# Substitutions in a nanobody directed at an MmcQ/YjbR family DNA-binding protein

The target was an MmcQ/YjbR family DNA-binding protein from Nocardioidaceae, possibly a single domain of it.

Target sequence: MLNRVVGGGWHDRLVSPSEPLSSHQVVEMSTTLPDVLLKEGVNWTNITFKGKGFAWVNHPENRAMIKAHHDERAALLATSPEVYEAGWATNSSAWVTVHLERADADEVFELLEEGWRMTATKKAIRALDESRG

Starting nanobody, numbered sequentially along the chain: QVQLQESGGGSVQAGGSLRLSCVASGSDIRLIDADWYRQAPGKQRELVAGISSGGVISYGDFVKGRFTISRDNAKNTVYLQMDSLKPEDTAVYYCAAVILDDDGTVDDYWGHGTQVTVSS

The two are predicted to dock like this:
């Protein structure tokens, strides 16, 4: 089944090829990763691996914050500043803010999975890798 | 431990000004969204002002330009500048915030409140 929001190639037809990625779709994407648990606020969803957070979305503003490696965060800010903005950073963790209406869905899913890998157990990571061959 | 602490309340005559502060404390925390609420005796708690991490600001209808919310992210602090105060502004003012902690967990927190009293 083709998902037009998750980065399909829509060309020559009257399709909505530029439909913005929504924060609700980010939540949906994240649940395809193993052991994701959602914590809901009034206007936000915290995306966690068994209670340890790796992403957060603000629904009214259509924004996400995703845990990232310091060097990957820096690269995103440098190459796509219209999409990515500096989030919070400490010595041990960094977060990137994503303006979802300008973001590529496949790239956002890659960031979500990398955030998950930074947070998940080594056993869970191996299980996911083995399930993909 | 994540905590919110209000300060800056007190007594003032009508027409006066007060500046409230709300400081979020904790190791490796980030204040995301913040609100000021107030509650007068016998009344329900009501939103005064809110400010998101993206800079979106909202005010309760009764504010009518008299109050200004702002934030200092380096200090994890939110401010409420209250000008042209009226006796009906007398209430306990509470800070509420959405905070990201060092475990990546997001939650809502409330301060203990600070009393504002406006004399006619």
């Amino acid at each position: 089944m083709l998902n037009r929001v998750v980065g399909g190639g829509w060309h020559d037809r009257l399709v909505s090829p530029s439909e913005p990625l929504s924060s609700h779709q980010v939540v949906e994407m994240s649940t395809t990763l193993p052991d994701v648990l959602l914590k809901e606020g009034v206007n936000w969803t915290n995306i966690t691996f068994k209670g340890k957070g790796f992403a957060w979305v603000n629904h009214p503003e259509n924004r996400a914050m995703i845990k990232a490696h310091h060097d990957e965060r820096a690269a995103l800010l440098a190459t796509s500043p219209e999409v990515y903005e500096a989030g919070w950073a400490t010595n041990s963790s960094a977060w990137v803010t994503v303006h979802l209406e300008r973001a590529d869905a496949d790239e956002v899913f890659e960031l979500l999975e990398e955030g998950w890998r930074m947070t998940a157990t080594k056993k869970a990571i191996r299980a996911l890798d083995e399930s993909r061959g | 431990q994540v905590q919110l602490q209000e300060s800056g309340g007190g007594s003032v005559q009508a027409g006066g000004s007060l500046r409230l502060s709300c400081v979020a404390s904790g190791s490796d925390i980030r204040l995301i969204d913040a609100d000021w609420y107030r509650q007068a005796p016998g009344k329900q708690r009501e939103l005064v002002a809110g400010i998101s991490s993206g800079g979106v600001i909202s005010y309760g209808d009764f504010v009518k330009g008299r109050f200004t919310i702002s934030r200092d992210n380096a200090k994890n602090t939110v401010y409420l500048q209250m000008d042209s105060l009226k006796p009906e502004d007398t209430a306990v003012y509470y800070c509420a915030a959405v905070i990201l902690d060092d475990d990546g967990t997001v939650d809502d927190y409330w301060g203990h409140g600070t009393q504002v009293t406006v004399s006619s």

All structures and effects on binding described here were computed by prediction, and none was measured.

## D107Y

With D107Y, in the binder's CDR3, the modelled interface improved, and this candidate became the incumbent, the best design so far. The aspartate had formed a salt bridge with target K39, whereas the tyrosine only grazed K39 and W44. The pose shifted: binder T105 settled against K39, and binder D108 met target V42 and hydrogen-bonded to its backbone, while S52 and V56 in CDR2 lost their contacts with target E61. The benefit may have come from this repositioning, since the ring itself contributed little contact.

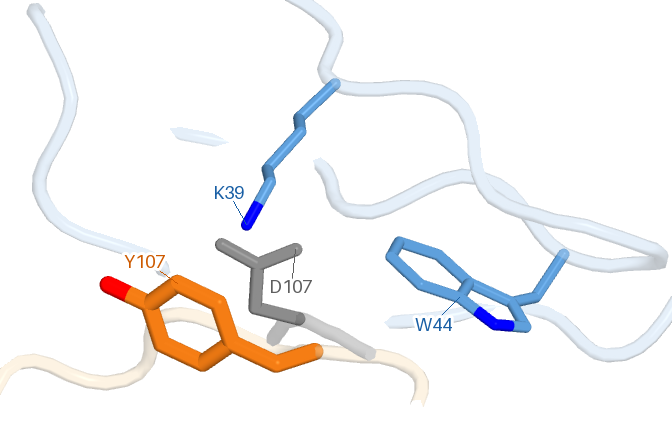
D107Y beside target K39 and W44, with the old side chain in gray, the new one in orange and target residues in blue. In every panel, a dashed line is a polar contact in that particular model; a bond that most other predictions lack is treated as absent in the text.

## R30Y

R30Y in CDR1 was predicted to strengthen binding and was carried forward. The arginine had rested against target W88, and the tyrosine reached M65 as well. A broad aromatic ring plausibly suited this methionine and tryptophan surface better than a flexible, charged chain. Elsewhere, binder T105 lost its packing against target K39.

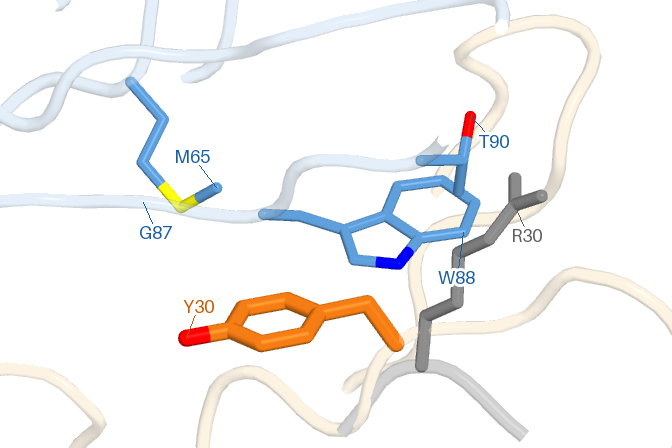
R30Y with target M65, G87, W88 and T90.

## Y107N

Y107N ranked about level with the incumbent and was not retained. The asparagine hydrogen-bonded to target K39, replacing the tyrosine's marginal contacts with K39 and W44. An aromatic ring was thus apparently unnecessary here, and what the two residues shared, a polar group without negative charge, may have mattered more.

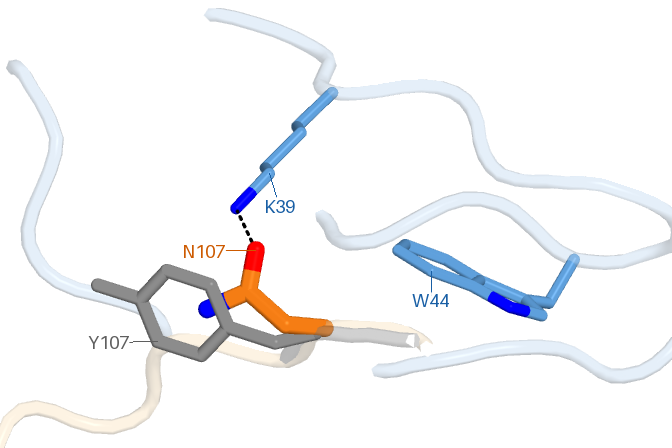
Y107N with target K39 and W44.

## Y30N

The modelled interface deteriorated with Y30N, so the tyrosine stayed. Asparagine kept the contact with target W88 but no longer reached M65. Like the original arginine, it engaged only part of the patch, which suggested that covering both residues was valuable.

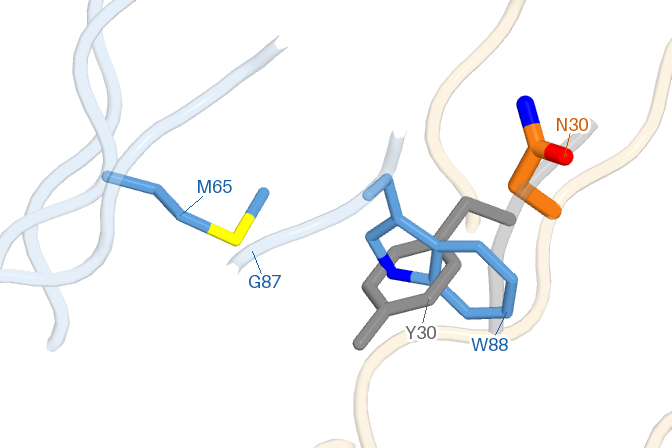
Y30N with target M65, G87 and W88.

## D102E

D102E in CDR3 left the ranking essentially unchanged and was set aside. Aspartate and glutamate both merely brushed target W88. Lengthening the side chain by one methylene preserved its charge and found it no new partner.

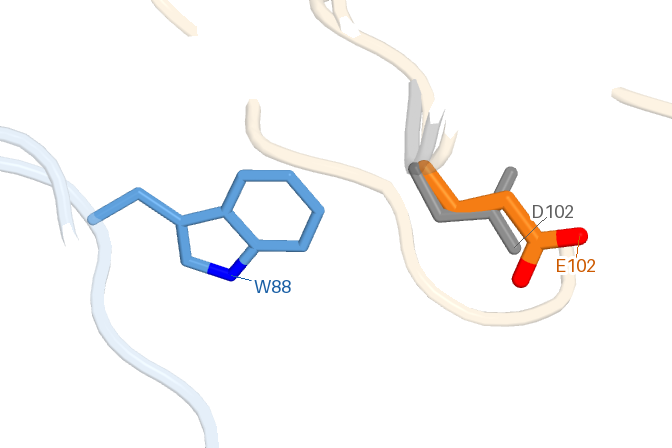
D102E near target W88.

## S53Y and G104R

Together, S53Y in CDR2 and G104R in CDR3 were computed to be unfavorable, and neither was kept. The nanobody adopted a different pose. Binder S53 had lain at the edge of target R63 and M65, whereas the tyrosine leaned on W88. The backbone hydrogen bond from binder position 104 moved from target N46 to K67. Two small residues had become bulky ones, which the original arrangement may have been unable to accommodate, but their separate effects were unresolved.

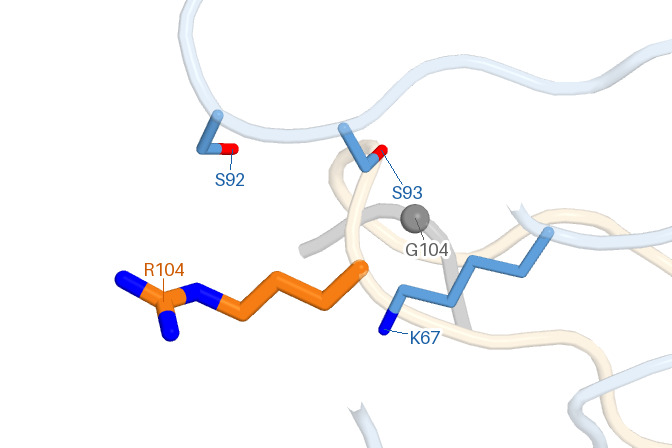
G104R with target K67, S92 and S93, the old binder laid onto the new pose.

## S52A

S52A in CDR2 was computed to be neutral, and the incumbent stood. Serine and alanine alike made only glancing contact with target E61 and R63. The serine's hydrogen bond to E61 had already disappeared with D107Y, which probably left its hydroxyl little to contribute.

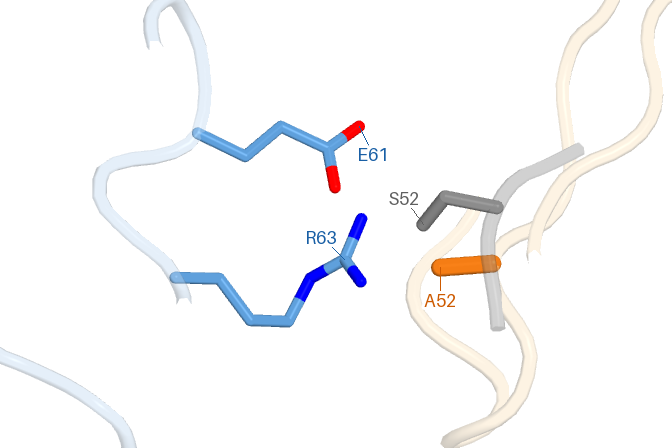
S52A with target E61 and R63.

## I29F and T105V

The candidate combining I29F in CDR1 with T105V in CDR3 ranked better and became the incumbent. F29 remained as peripheral to target W88 as the isoleucine had been, although neighbouring binder Y30 gained contact with target G87. T105 had skimmed target K39, N46, G51 and G53, whereas the valine nestled against K39. Exchanging a hydroxyl for a methyl group could suit the aliphatic stretch of a lysine, but neither substitution was tested alone, so the credit belonged to the pair.

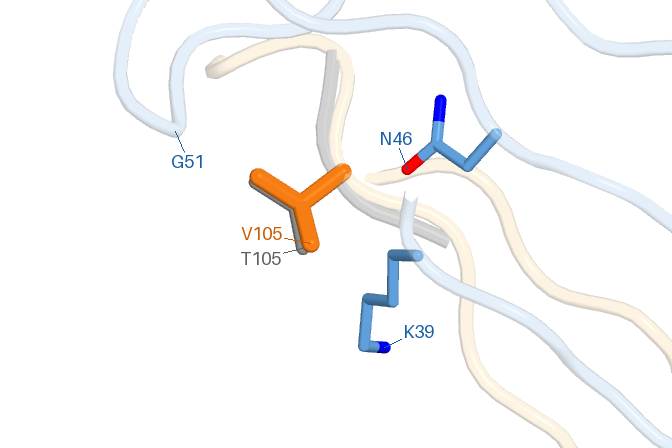
T105V with target K39, N46 and G51.

## G104R and Y107D

G104R with Y107D, both in CDR3, was predicted to weaken binding greatly and was rejected. D107 restored the salt bridge with target K39. However, position 104 traded its backbone hydrogen bond to target N46 for one to the backbone of G53, and binder D103 lost its own bond to G53. Binder V105 also came away from K39, and Y30 from G87.

Arginine may have disturbed a backbone arrangement that glycine, with its conformational freedom, allowed. Because aspartate had already ranked below tyrosine at 107, the loss could not be assigned to G104R alone.

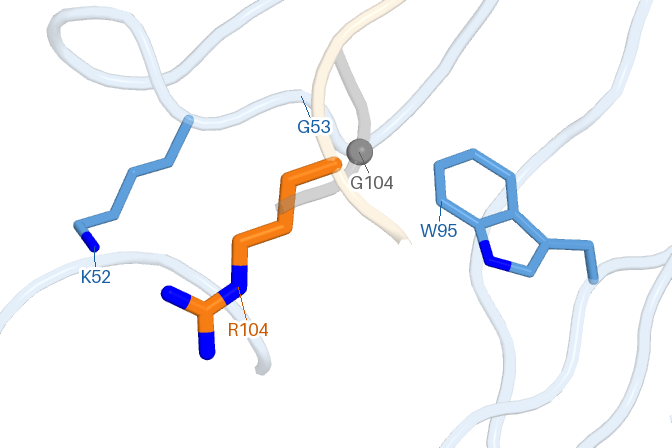
G104R with target K52, G53 and W95.

## G55K

G55K in CDR2 was computed to be favorable and entered the incumbent. Neither glycine nor lysine made a persistent contact with the target, so direct interactions did not explain the result. Elsewhere, binder I57 came to rest against target E61, and binder D33 no longer sat close to that glutamate. An adjustment of the loop that eased repulsion between the two carboxylates was a possible cause.

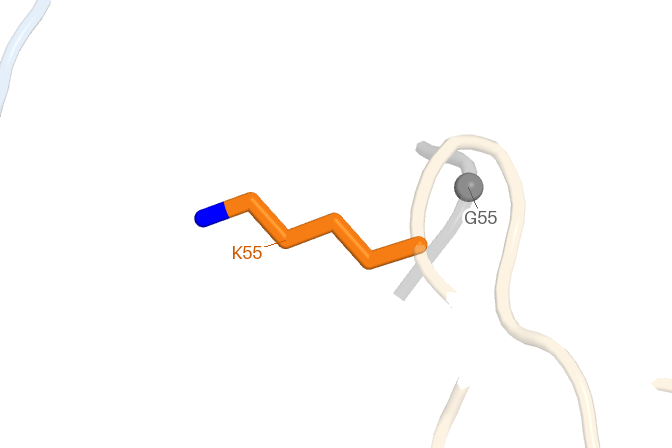
G55K, with no target residue close enough to be drawn.

## Y30F and Y107N

Combining Y30F with Y107N made the modelled interface deteriorate, and both tyrosines were retained. Phenylalanine preserved the contacts with target M65, G87 and W88, and N107 again hydrogen-bonded to K39. However, binder I57 lost target E61, binder V105 lost K39, and binder D33 returned to the vicinity of E61. The earlier neutrality of Y107N hinted that the Y30 hydroxyl mattered, but that comparison had been made in a different background and did not settle the question.

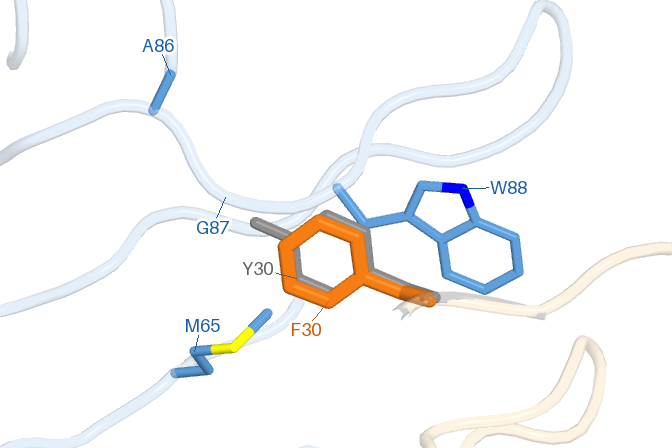
Y30F with target M65, A86, G87 and W88.

## D101A and V105L

D101A and V105L, both in CDR3, made no appreciable difference to the ranking and were not adopted. Position 101 stayed on the fringe of target W88 with or without its charge. Leucine exchanged the valine's close contact with target K39 for light contacts with K39, N46, T48, G51 and G53. Unless the two effects cancelled, both positions had some latitude.

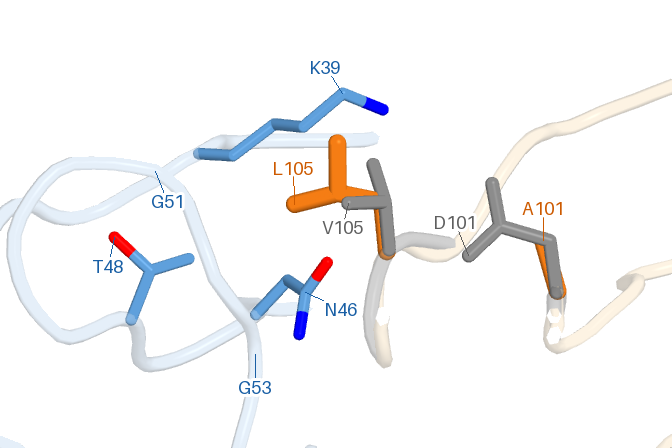
V105L and D101A, with target K39, N46, T48, G51 and G53.

## S52D and Y107L

The candidate carrying S52D and Y107L ranked far worse and was discarded. D52 formed a salt bridge with target R63, which the serine had scarcely reached. L107 remained as loosely associated with target K39 and W44 as the tyrosine, and binder V105 lost its contact with K39. These contacts did not account for so large a decline. An extra carboxylate in the region of target E61, or the loss of polarity at 107, might have contributed.

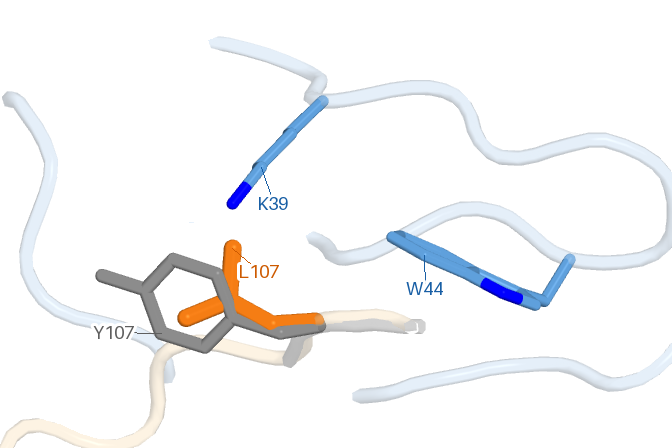
Y107L with target K39 and W44.

## D103G

With D103G in CDR3 the modelled interface neither improved nor deteriorated, so the incumbent was unchanged. Glycine maintained the main-chain hydrogen bond to the backbone of target G53. That interaction uses no side-chain atoms, which probably explained why the carboxylate was dispensable.

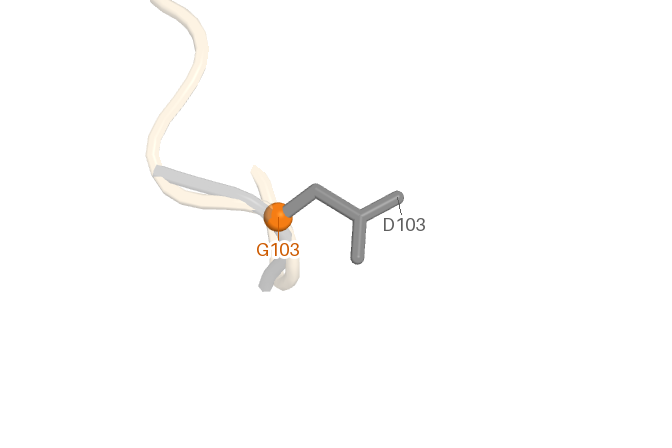
D103G, with no target residue close enough to be drawn.

## V106L

V106L in CDR3 was predicted to weaken binding and was not kept. Leucine preserved the valine's backbone hydrogen bonds to target K39 and N46 and its packing against W44, N46 and W56. The changes lay elsewhere: binder L100 gained contact with W56, but binder Y30 and I32 both lost target M65, and binder D33 lost its salt bridge with R63. The longer side chain may have propped the nanobody away from the surface engaged by CDR1.

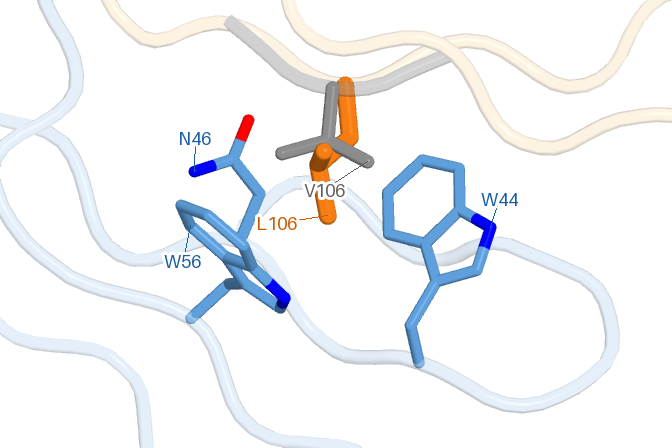
V106L with target W44, N46 and W56.

## The resulting design

The best design overall was the candidate that introduced G55K, which also carried D107Y, R30Y, I29F and T105V. It ranked far better than the starting nanobody, and its interface was predicted with confidence.

Final sequence: QVQLQESGGGSVQAGGSLRLSCVASGSDFYLIDADWYRQAPGKQRELVAGISSGKVISYGDFVKGRFTISRDNAKNTVYLQMDSLKPEDTAVYYCAAVILDDDGVVYDYWGHGTQVTVSS

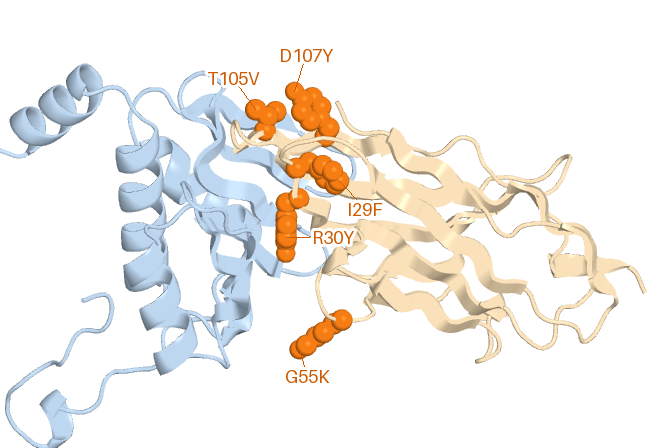
The whole final complex, with the target in pale blue, the binder in pale orange and side chains differing from the start as orange spheres.

## What the predictions favored

The predictions favored nonpolar side chains over the target's tryptophan-rich strands. In CDR3, V98 and V106 lay against target W44 and W56, and L100 against W88 and W95. In CDR1, Y30 covered target M65, G87 and W88, while I32 met W56 and M65. Tyrosine was preferred to arginine or asparagine at 30, and compact valine to leucine at 106; positions 32, 98 and 100 were never varied.

The CDR3 backbone supplied hydrogen bonds from D103 to target G53, from G104 to N46, and from V106 to K39 and N46. Beside them, binder V105 rested against K39, and D108 engaged target V42 and W44. At the polar margin, binder D33 paired with target N58 and R63, and S53 with E85, while I57 lay against E61. An uncharged polar residue suited binder position 107, and lysine was favored over glycine at 55 despite lacking a direct partner. The changes tried at 101 to 103 made little difference.

The predictions argued against shrinking Y30 to asparagine or enlarging V106, and, less conclusively because the substitutions were paired, against bulk at 53 and 104, aspartate at 52, and leucine at 107. Nor did they reward adding salt bridges to target K39 or R63: both candidates whose substitutions did so ranked far worse, and the predictions favored preserving the surrounding packing and backbone hydrogen bonds.